# Shaping a minibinder against a DUF3795 protein

A tyrosine stands out from a helix of the DUF3795 domain-containing protein from Bacillota, beside a stretch rich in lysine and arginine. A 94-residue minibinder is modelled against this surface. All structures and binding outcomes here come from computation, not experiment.

Target sequence: MKKNDLLRLIAPCGLLCYTCDAMKDGVINKAAKRLLYVLGSYDSFLESSPEARPISEKYSSFKEVLEYLANVKCNGCREDRCLKTNCFVPECTQNHNILFCYECKDFPCDRTGFSDDLKEKWIRKNKKIEEIGIEKFFEEEKDLPHYSS

Starting binder: SHLNMSPEELEEYLEEVVELVAENAEAVIEMMDEETHKEAVLLLDDIGLYLDAQDYYEGGRIMSDAFDEVKDADREEGLEIIAVYLRALKEYLN

Structure prediction before any mutation:
Amino acid sequence: MKKNDLLRLIAPCGLLCYTCDAMKDGVINKAAKRLLYVLGSYDSFLESSPEARPISEKYSSFKEVLEYLANVKCNGCREDRCLKTNCFVPECTQNHNILFCYECKDFPCDRTGFSDDLKEKWIRKNKKIEEIGIEKFFEEEKDLPHYSS
Amino acid sequence: SHLNMSPEELEEYLEEVVELVAENAEAVIEMMDEETHKEAVLLLDDIGLYLDAQDYYEGGRIMSDAFDEVKDADREEGLEIIAVYLRALKEYLN
Repeated sequence: MKKNDLLRLIAPCGLLCYTCDAMKDGVINKAAKRLLYVLGSYDSFLESSPEARPISEKYSSFKEVLEYLANVKCNGCREDRCLKTNCFVPECTQNHNILFCYECKDFPCDRTGFSDDLKEKWIRKNKKIEEIGIEKFFEEEKDLPHYSS
Repeated sequence: SHLNMSPEELEEYLEEVVELVAENAEAVIEMMDEETHKEAVLLLDDIGLYLDAQDYYEGGRIMSDAFDEVKDADREEGLEIIAVYLRALKEYLN
């Protein structure tokens, strides 16, 4: 495994682009694309099956969300500006010529605008990266839910 | 995970990965050669998932891009697309 592969998959804030719902070819995007493909004309099947009416009524909304997840375009926070939020962290770290926020002398700062929960996670992830390095960090985090409490 | 492998262990591991990918790539081509084939597209995606599981994430990305282009292609177009992406994958794994 090449070190540069991991930097594309780990954002400067310490969250994993690999598990982010906006990441093209990330874990969520791949799962959504495969499911959408396997389902095929499932909507037509449900509409033709009176027994399936309760599911059919909900399926169109589900399919809209599934299609959203299957068609995301982000290439990672180090390459693209975030399409979901106006997060300044990637630009800030680039301007400071650092890879992660923990490398900044002002870390942890109040400039991010993060909620208390996200700020706690940001600090915890950056400190873990500093302690164990990106390879071990990614190995430990890649199978964890991205959107956790 | 190959995080703790010696250089020699990593080389043997890569050889096994390359062999398995090549065998499955041949299967994808055979499946695509007849009719539009959900199974061939799914096997192509499976190769990508296998590469992710072996920590070859750029390889997984290559196969996911192949999946995106092949799933809507006819047989002849699909075979051309597969050949391009398999060459890119081979280059990445070497």

That tyrosine is the target's Y37. Every edit is to the binder, and each mutant is compared with the reference, the best design so far.

## Helix 3 and the charged patch

Problem. Binder R61 lies against the target's R8 and D25. S64 hydrogen-bonds to target D25 and K33, while D65 forms a salt bridge with target K24. What does R61→I + S64→L + D65→F do?

Solution. Predicted binding is much weaker, and no reliable pose emerges. Hydrophobic side chains probably bury charged target groups without replacing their polar partners, though no single edit can be blamed.

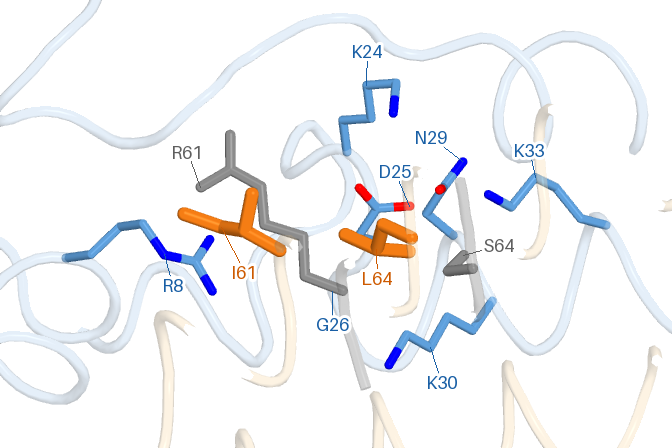
R61→I and S64→L, overlaid on the reference pose near target R8, D25 and K33, with old side chains gray, new ones orange and target residues blue. Dashes in these pictures mark polar contacts in a single prediction; some don't hold up in repeat predictions, and the text doesn't count them.

Problem. Binder D65 pairs with target K24 but also sits near the like-charged target D25. How does D65→Y fare alone?

Solution. It is predicted to be strongly deleterious. The tyrosine rests on D25 and the salt bridge disappears. Losing a partner for K24 apparently costs more than relieving the repulsion gains.

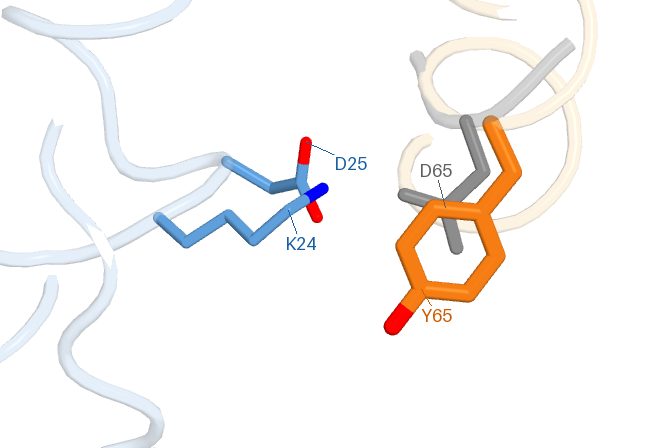
D65→Y beside target K24 and D25.

## Helix 2 and the basic residues

Problem. Binder L3 touches target E135 and E139, L49 grazes target R34, and D52 bridges to target K30. What follows from L3→F + L49→Y + D52→Q?

Solution. The set is predicted to be neutral and is not kept. F3 has no lasting contact, Y49 and Q52 lean on K30, and Q52 hydrogen-bonds to target Y18. K30 loses a hydrogen bond to the backbone of binder G60 but gains a salt bridge with binder D45, so gains and losses may cancel.

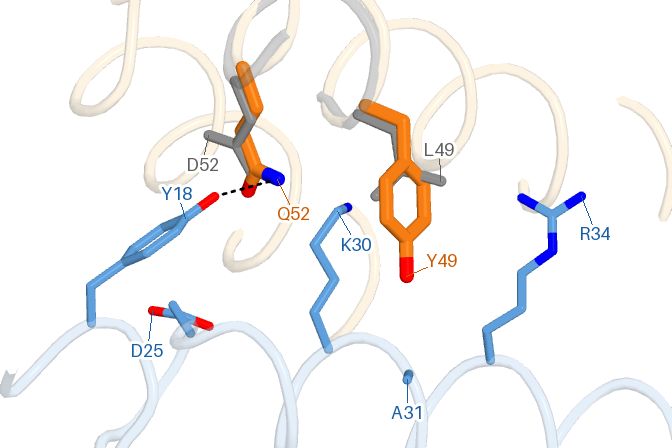
D52→Q and L49→Y near target Y18, K30 and R34.

Problem. Binder D45 forms a salt bridge with target R34. What happens with D45→E, which keeps the charge?

Solution. This edit is expected to reduce affinity sharply. E45 still touches R34, but the bridge is gone. The extra methylene likely carries the carboxylate out of position.

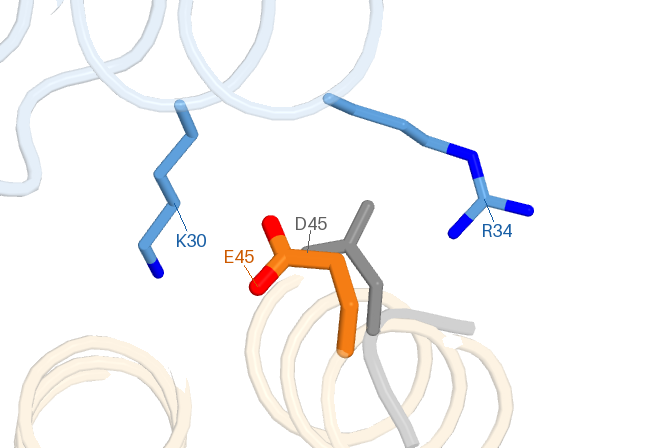
D45→E near target K30 and R34.

## The aromatic contacts

Problem. Binder F67 rests against target K33 and Y37. What is the effect of F67→W?

Solution. It is computed to be highly unfavorable, leaving the binder's placement uncertain. The space that suits a phenyl ring may be too tight for an indole.

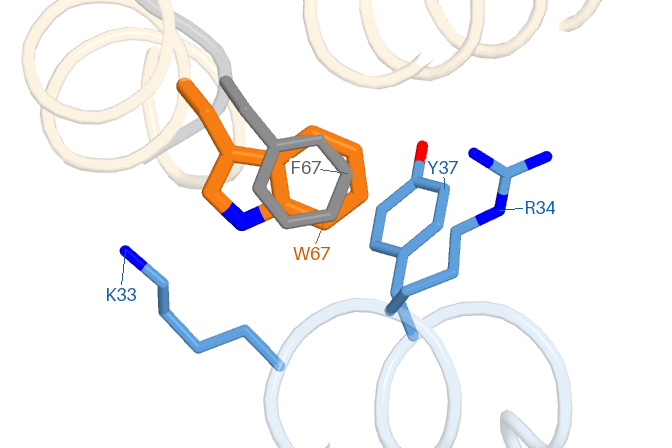
F67→W among target K33, R34 and Y37.

Problem. Binder Y57 nestles against target L9, Y18 and F138 and hydrogen-bonds to target K142. How does Y57→K compare?

Solution. Predicted binding falls steeply, with no dependable pose. Lysine probably cannot fill this hydrophobic recess as a ring does, and it brings positive charge near K142.

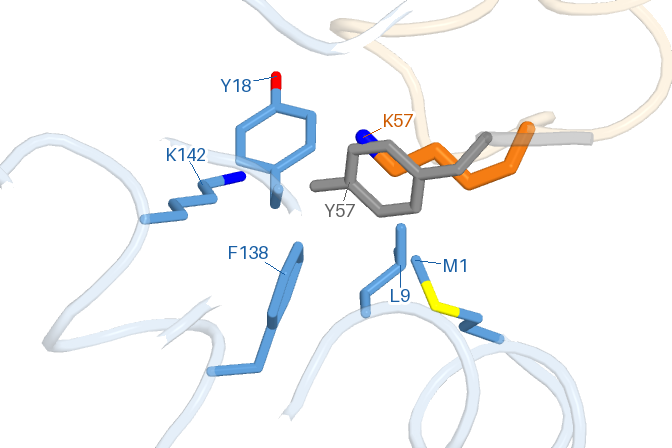
Y57→K facing target L9, Y18, F138 and K142.

Problem. Binder L3 contacts target E135 and E139, Y57 occupies the recess, and F67 meets target K33 and Y37. What about L3→E + Y57→H + F67→H?

Solution. The combination is predicted to diminish binding greatly, and the model finds no convincing arrangement. Histidines offer smaller, more polar rings, and E3 could repel the target's glutamates. These effects cannot be separated.

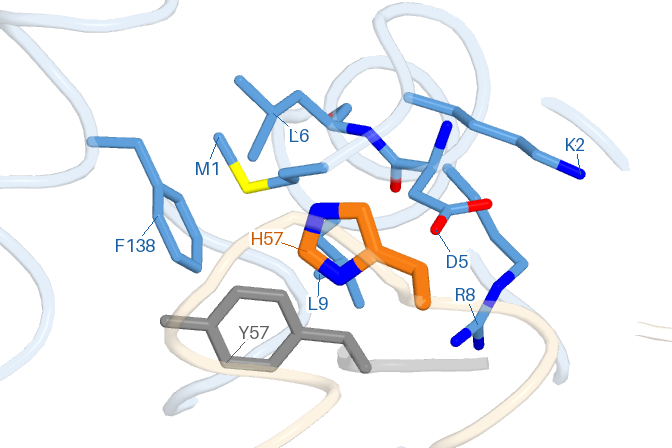
Y57→H, overlaid on the reference pose near target R8, L9 and F138.

## Helix 4 and the recess

Problem. Binder E77, in helix 4, has no persistent contact with the target. What does E77→A do?

Solution. It is predicted to be beneficial, and this mutant becomes the reference. A77 makes no lasting contact either, so the interface does not explain the gain. Alanine's preference for helices may help the binder's fold.

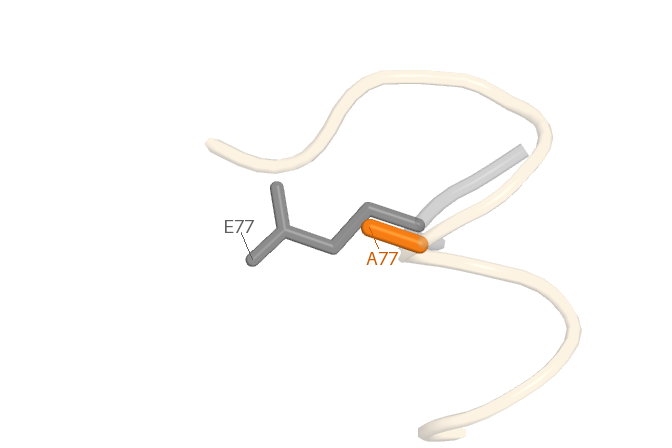
E77→A, with no target residue close enough to draw.

Problem. Binder Y57 sits in the recess, R61 lies on target R8 and D25, and S64 hydrogen-bonds to target D25 and K33. How does Y57→R + R61→Q + S64→A fare?

Solution. It is computed to be very unfavorable and yields no trustworthy pose. Arginine may suit the recess as poorly as lysine, and alanine lacks serine's hydroxyl, but each edit's share is unknown.

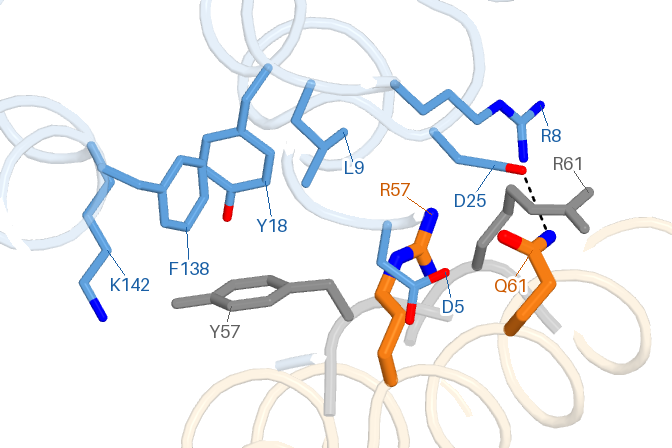
Y57→R and R61→Q near target R8, L9, Y18, D25 and F138.

Problem. Binder Y92 touches target K2 and D5, hydrogen-bonding to both, while Y57 and S64 keep their contacts. What results from Y57→W + S64→D + Y92→H?

Solution. Affinity is expected to drop markedly, and the pose is unresolved. Tryptophan may crowd the recess and cannot reproduce tyrosine's hydroxyl, although the other edits could also contribute.

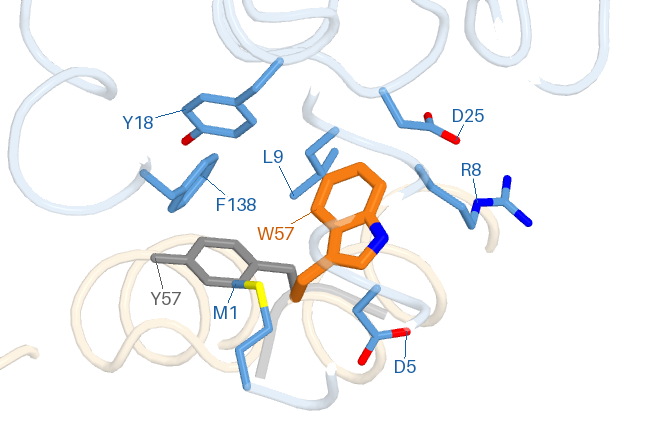
Y57→W near target L9, Y18 and F138.

## Helix 1 and the following loop

Problem. Binder V17 and L20 in helix 1 and binder E34 in a loop make no sustained target contact. What does V17→T + L20→V + E34→G do?

Solution. The set is predicted to boost binding and joins E77→A in the reference. The new residues also stay off the target. Elsewhere, binder L3 gains contact with target K136, and binder E58 loses a backbone hydrogen bond to target D5. A subtle shift in the fold is possible, but the contacts give no clear explanation.

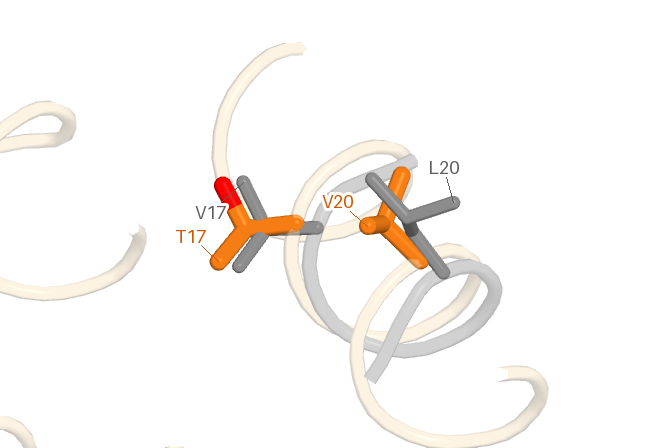
V17→T and L20→V, with no target residue close enough to draw.

## Across the binding face

Problem. Binder L42 lies on target R34 and Y37, S64 hydrogen-bonds to target D25 and K33, and D65 bridges to target K24. What is the result of L42→M + S64→D + D65→N?

Solution. Predicted binding is essentially unchanged, so the reference stays. M42 additionally reaches target V38, D64 forms salt bridges with K24 and K33, and N65 hydrogen-bonds to K24. Unlike with D65→Y, the lysine keeps its polar partners here, which may explain why losing D65 is tolerated.

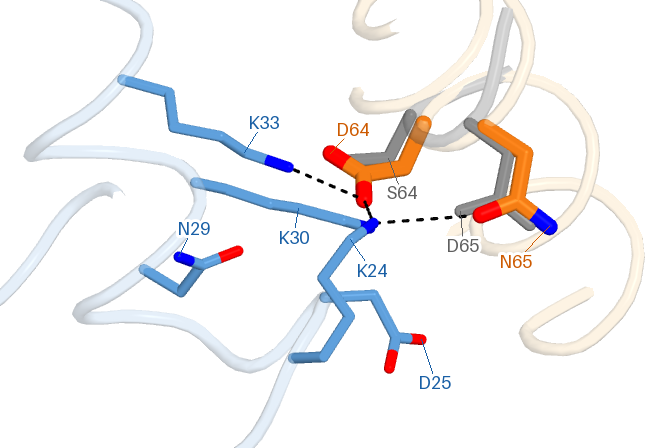
S64→D and D65→N near target K24, D25 and K33.

Problem. Binder D55 touches target M1 and bridges to target K142, G60 skims target K30, and F67 meets target K33 and Y37. How does D55→I + G60→W + F67→Q perform?

Solution. Predicted binding is far weaker, with no settled pose. Plausible causes include the removal of a salt bridge, the loss of a ring, and added bulk where glycine allows a close approach.

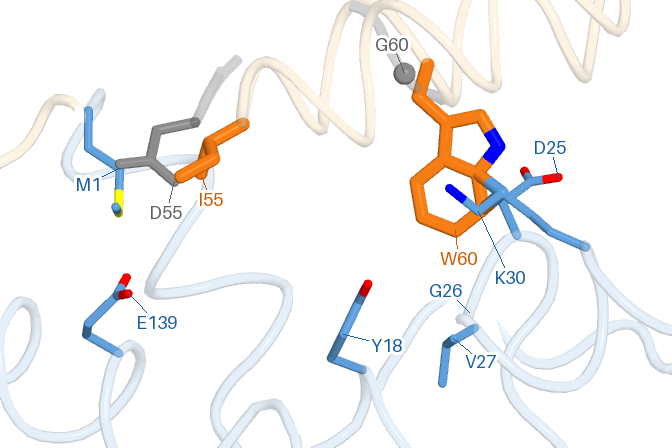
D55→I and G60→W near target M1, Y18, D25 and K30.

Problem. Binder H2 hydrogen-bonds to the backbone of target M1, G60 brushes target K30, and R61 lies against target R8 and D25. What does H2→Y + G60→D + R61→E do?

Solution. It is predicted to be severely deleterious, and the binder cannot be placed reliably. Acids might seem suited to R8 and K30, but they may also repel D25, and position 60 may lack room. H2→Y could contribute too.

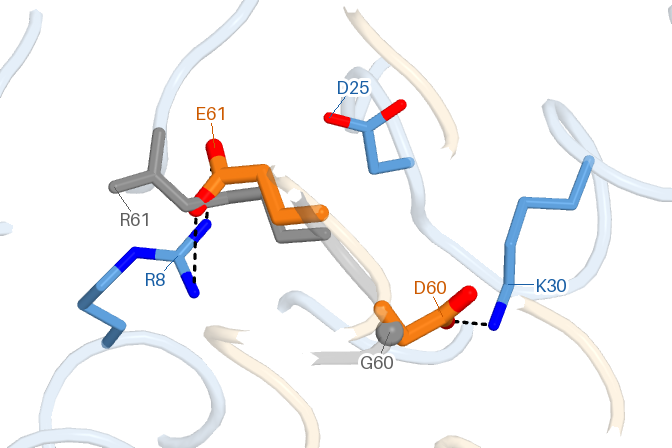
R61→E and G60→D near target R8, D25 and K30.

Problem. Binder D46 bridges to target R34, Y57 now touches target M1 as well as the recess, and Y92 meets target K2 and D5. What follows from D46→L + Y57→K + Y92→H?

Solution. These edits are expected to reduce affinity greatly, and no credible pose appears. Y57→K alone has a similar predicted effect, so little can be learned about the other two.

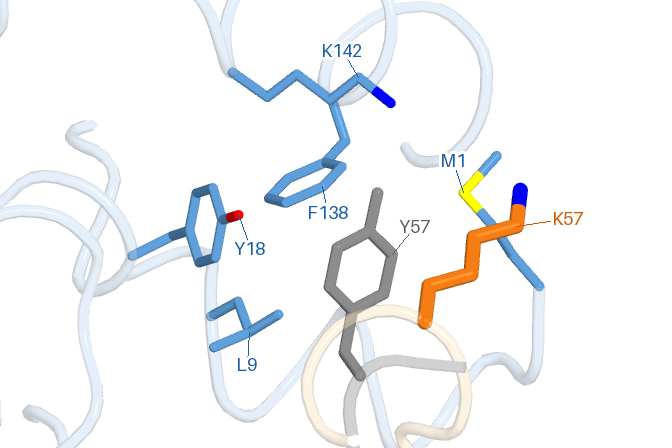
Y57→K, overlaid on the reference pose near target L9, Y18, F138 and K142.

Problem. Binder K71 lies against target Y37. How does K71→R compare?

Solution. It is predicted to be neutral and is not carried forward. R71 keeps the contact, and binder Y57 additionally touches target L6. Either long, basic side chain seems able to cover the ring.

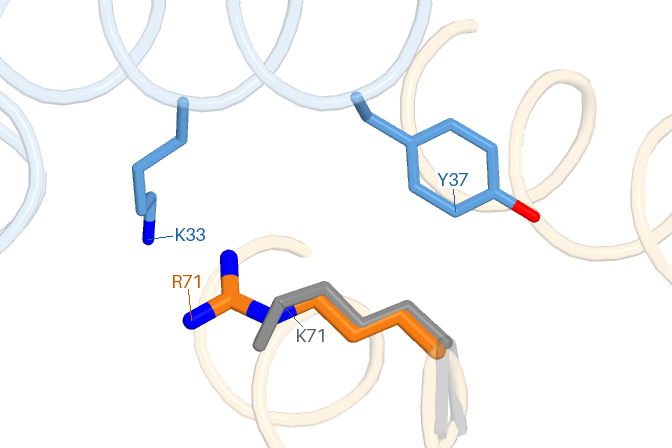
K71→R beside target K33 and Y37.

## What the target asks of a binder

The best design carries V17→T + L20→V + E34→G + E77→A. Its predicted binding is much stronger than the start's, and its interface is modelled with confidence.

Final binder: SHLNMSPEELEEYLEETVEVVAENAEAVIEMMDGETHKEAVLLLDDIGLYLDAQDYYEGGRIMSDAFDEVKDADREAGLEIIAVYLRALKEYLN

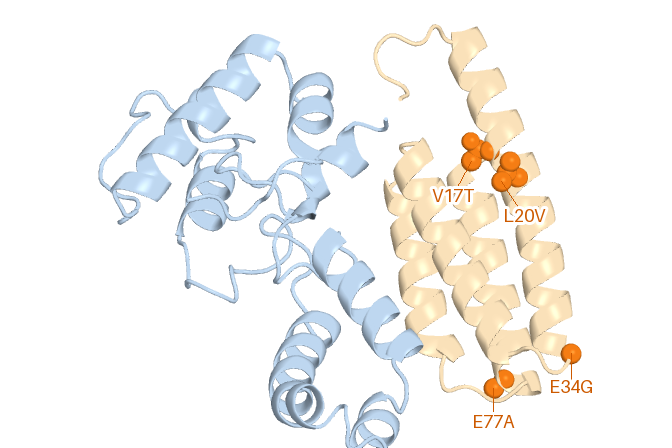
The final complex, with the target pale blue, the binder pale orange and side chains that differ from the start as orange spheres.

The predictions favor keeping the original contact residues, since every retained edit lies off the interface. Binder Y57 suits the recess of target L9, Y18 and F138, with a hydrogen bond to K142. Binder F67 suits target K33 and Y37, and binder K38, V41, L42 and K71 also surround Y37, with arginine tolerated at 71.

The target's basic residues appear to want well-placed polar partners: binder D45 and D46 for R34, D52 for K30, D55 for K142, E58 for R8, and D65 and D68 for the K24 and K33 patch. Some rearrangement is tolerated when another acid takes over.

The predictions argue against lysine at binder position 57, tryptophan at 67, glutamate at 45 and tyrosine at 65. Less certainly, because the edits come in groups, they also disfavor other replacements at 57 and 67, a side chain at 60, and a hydrophobic face across 61, 64 and 65.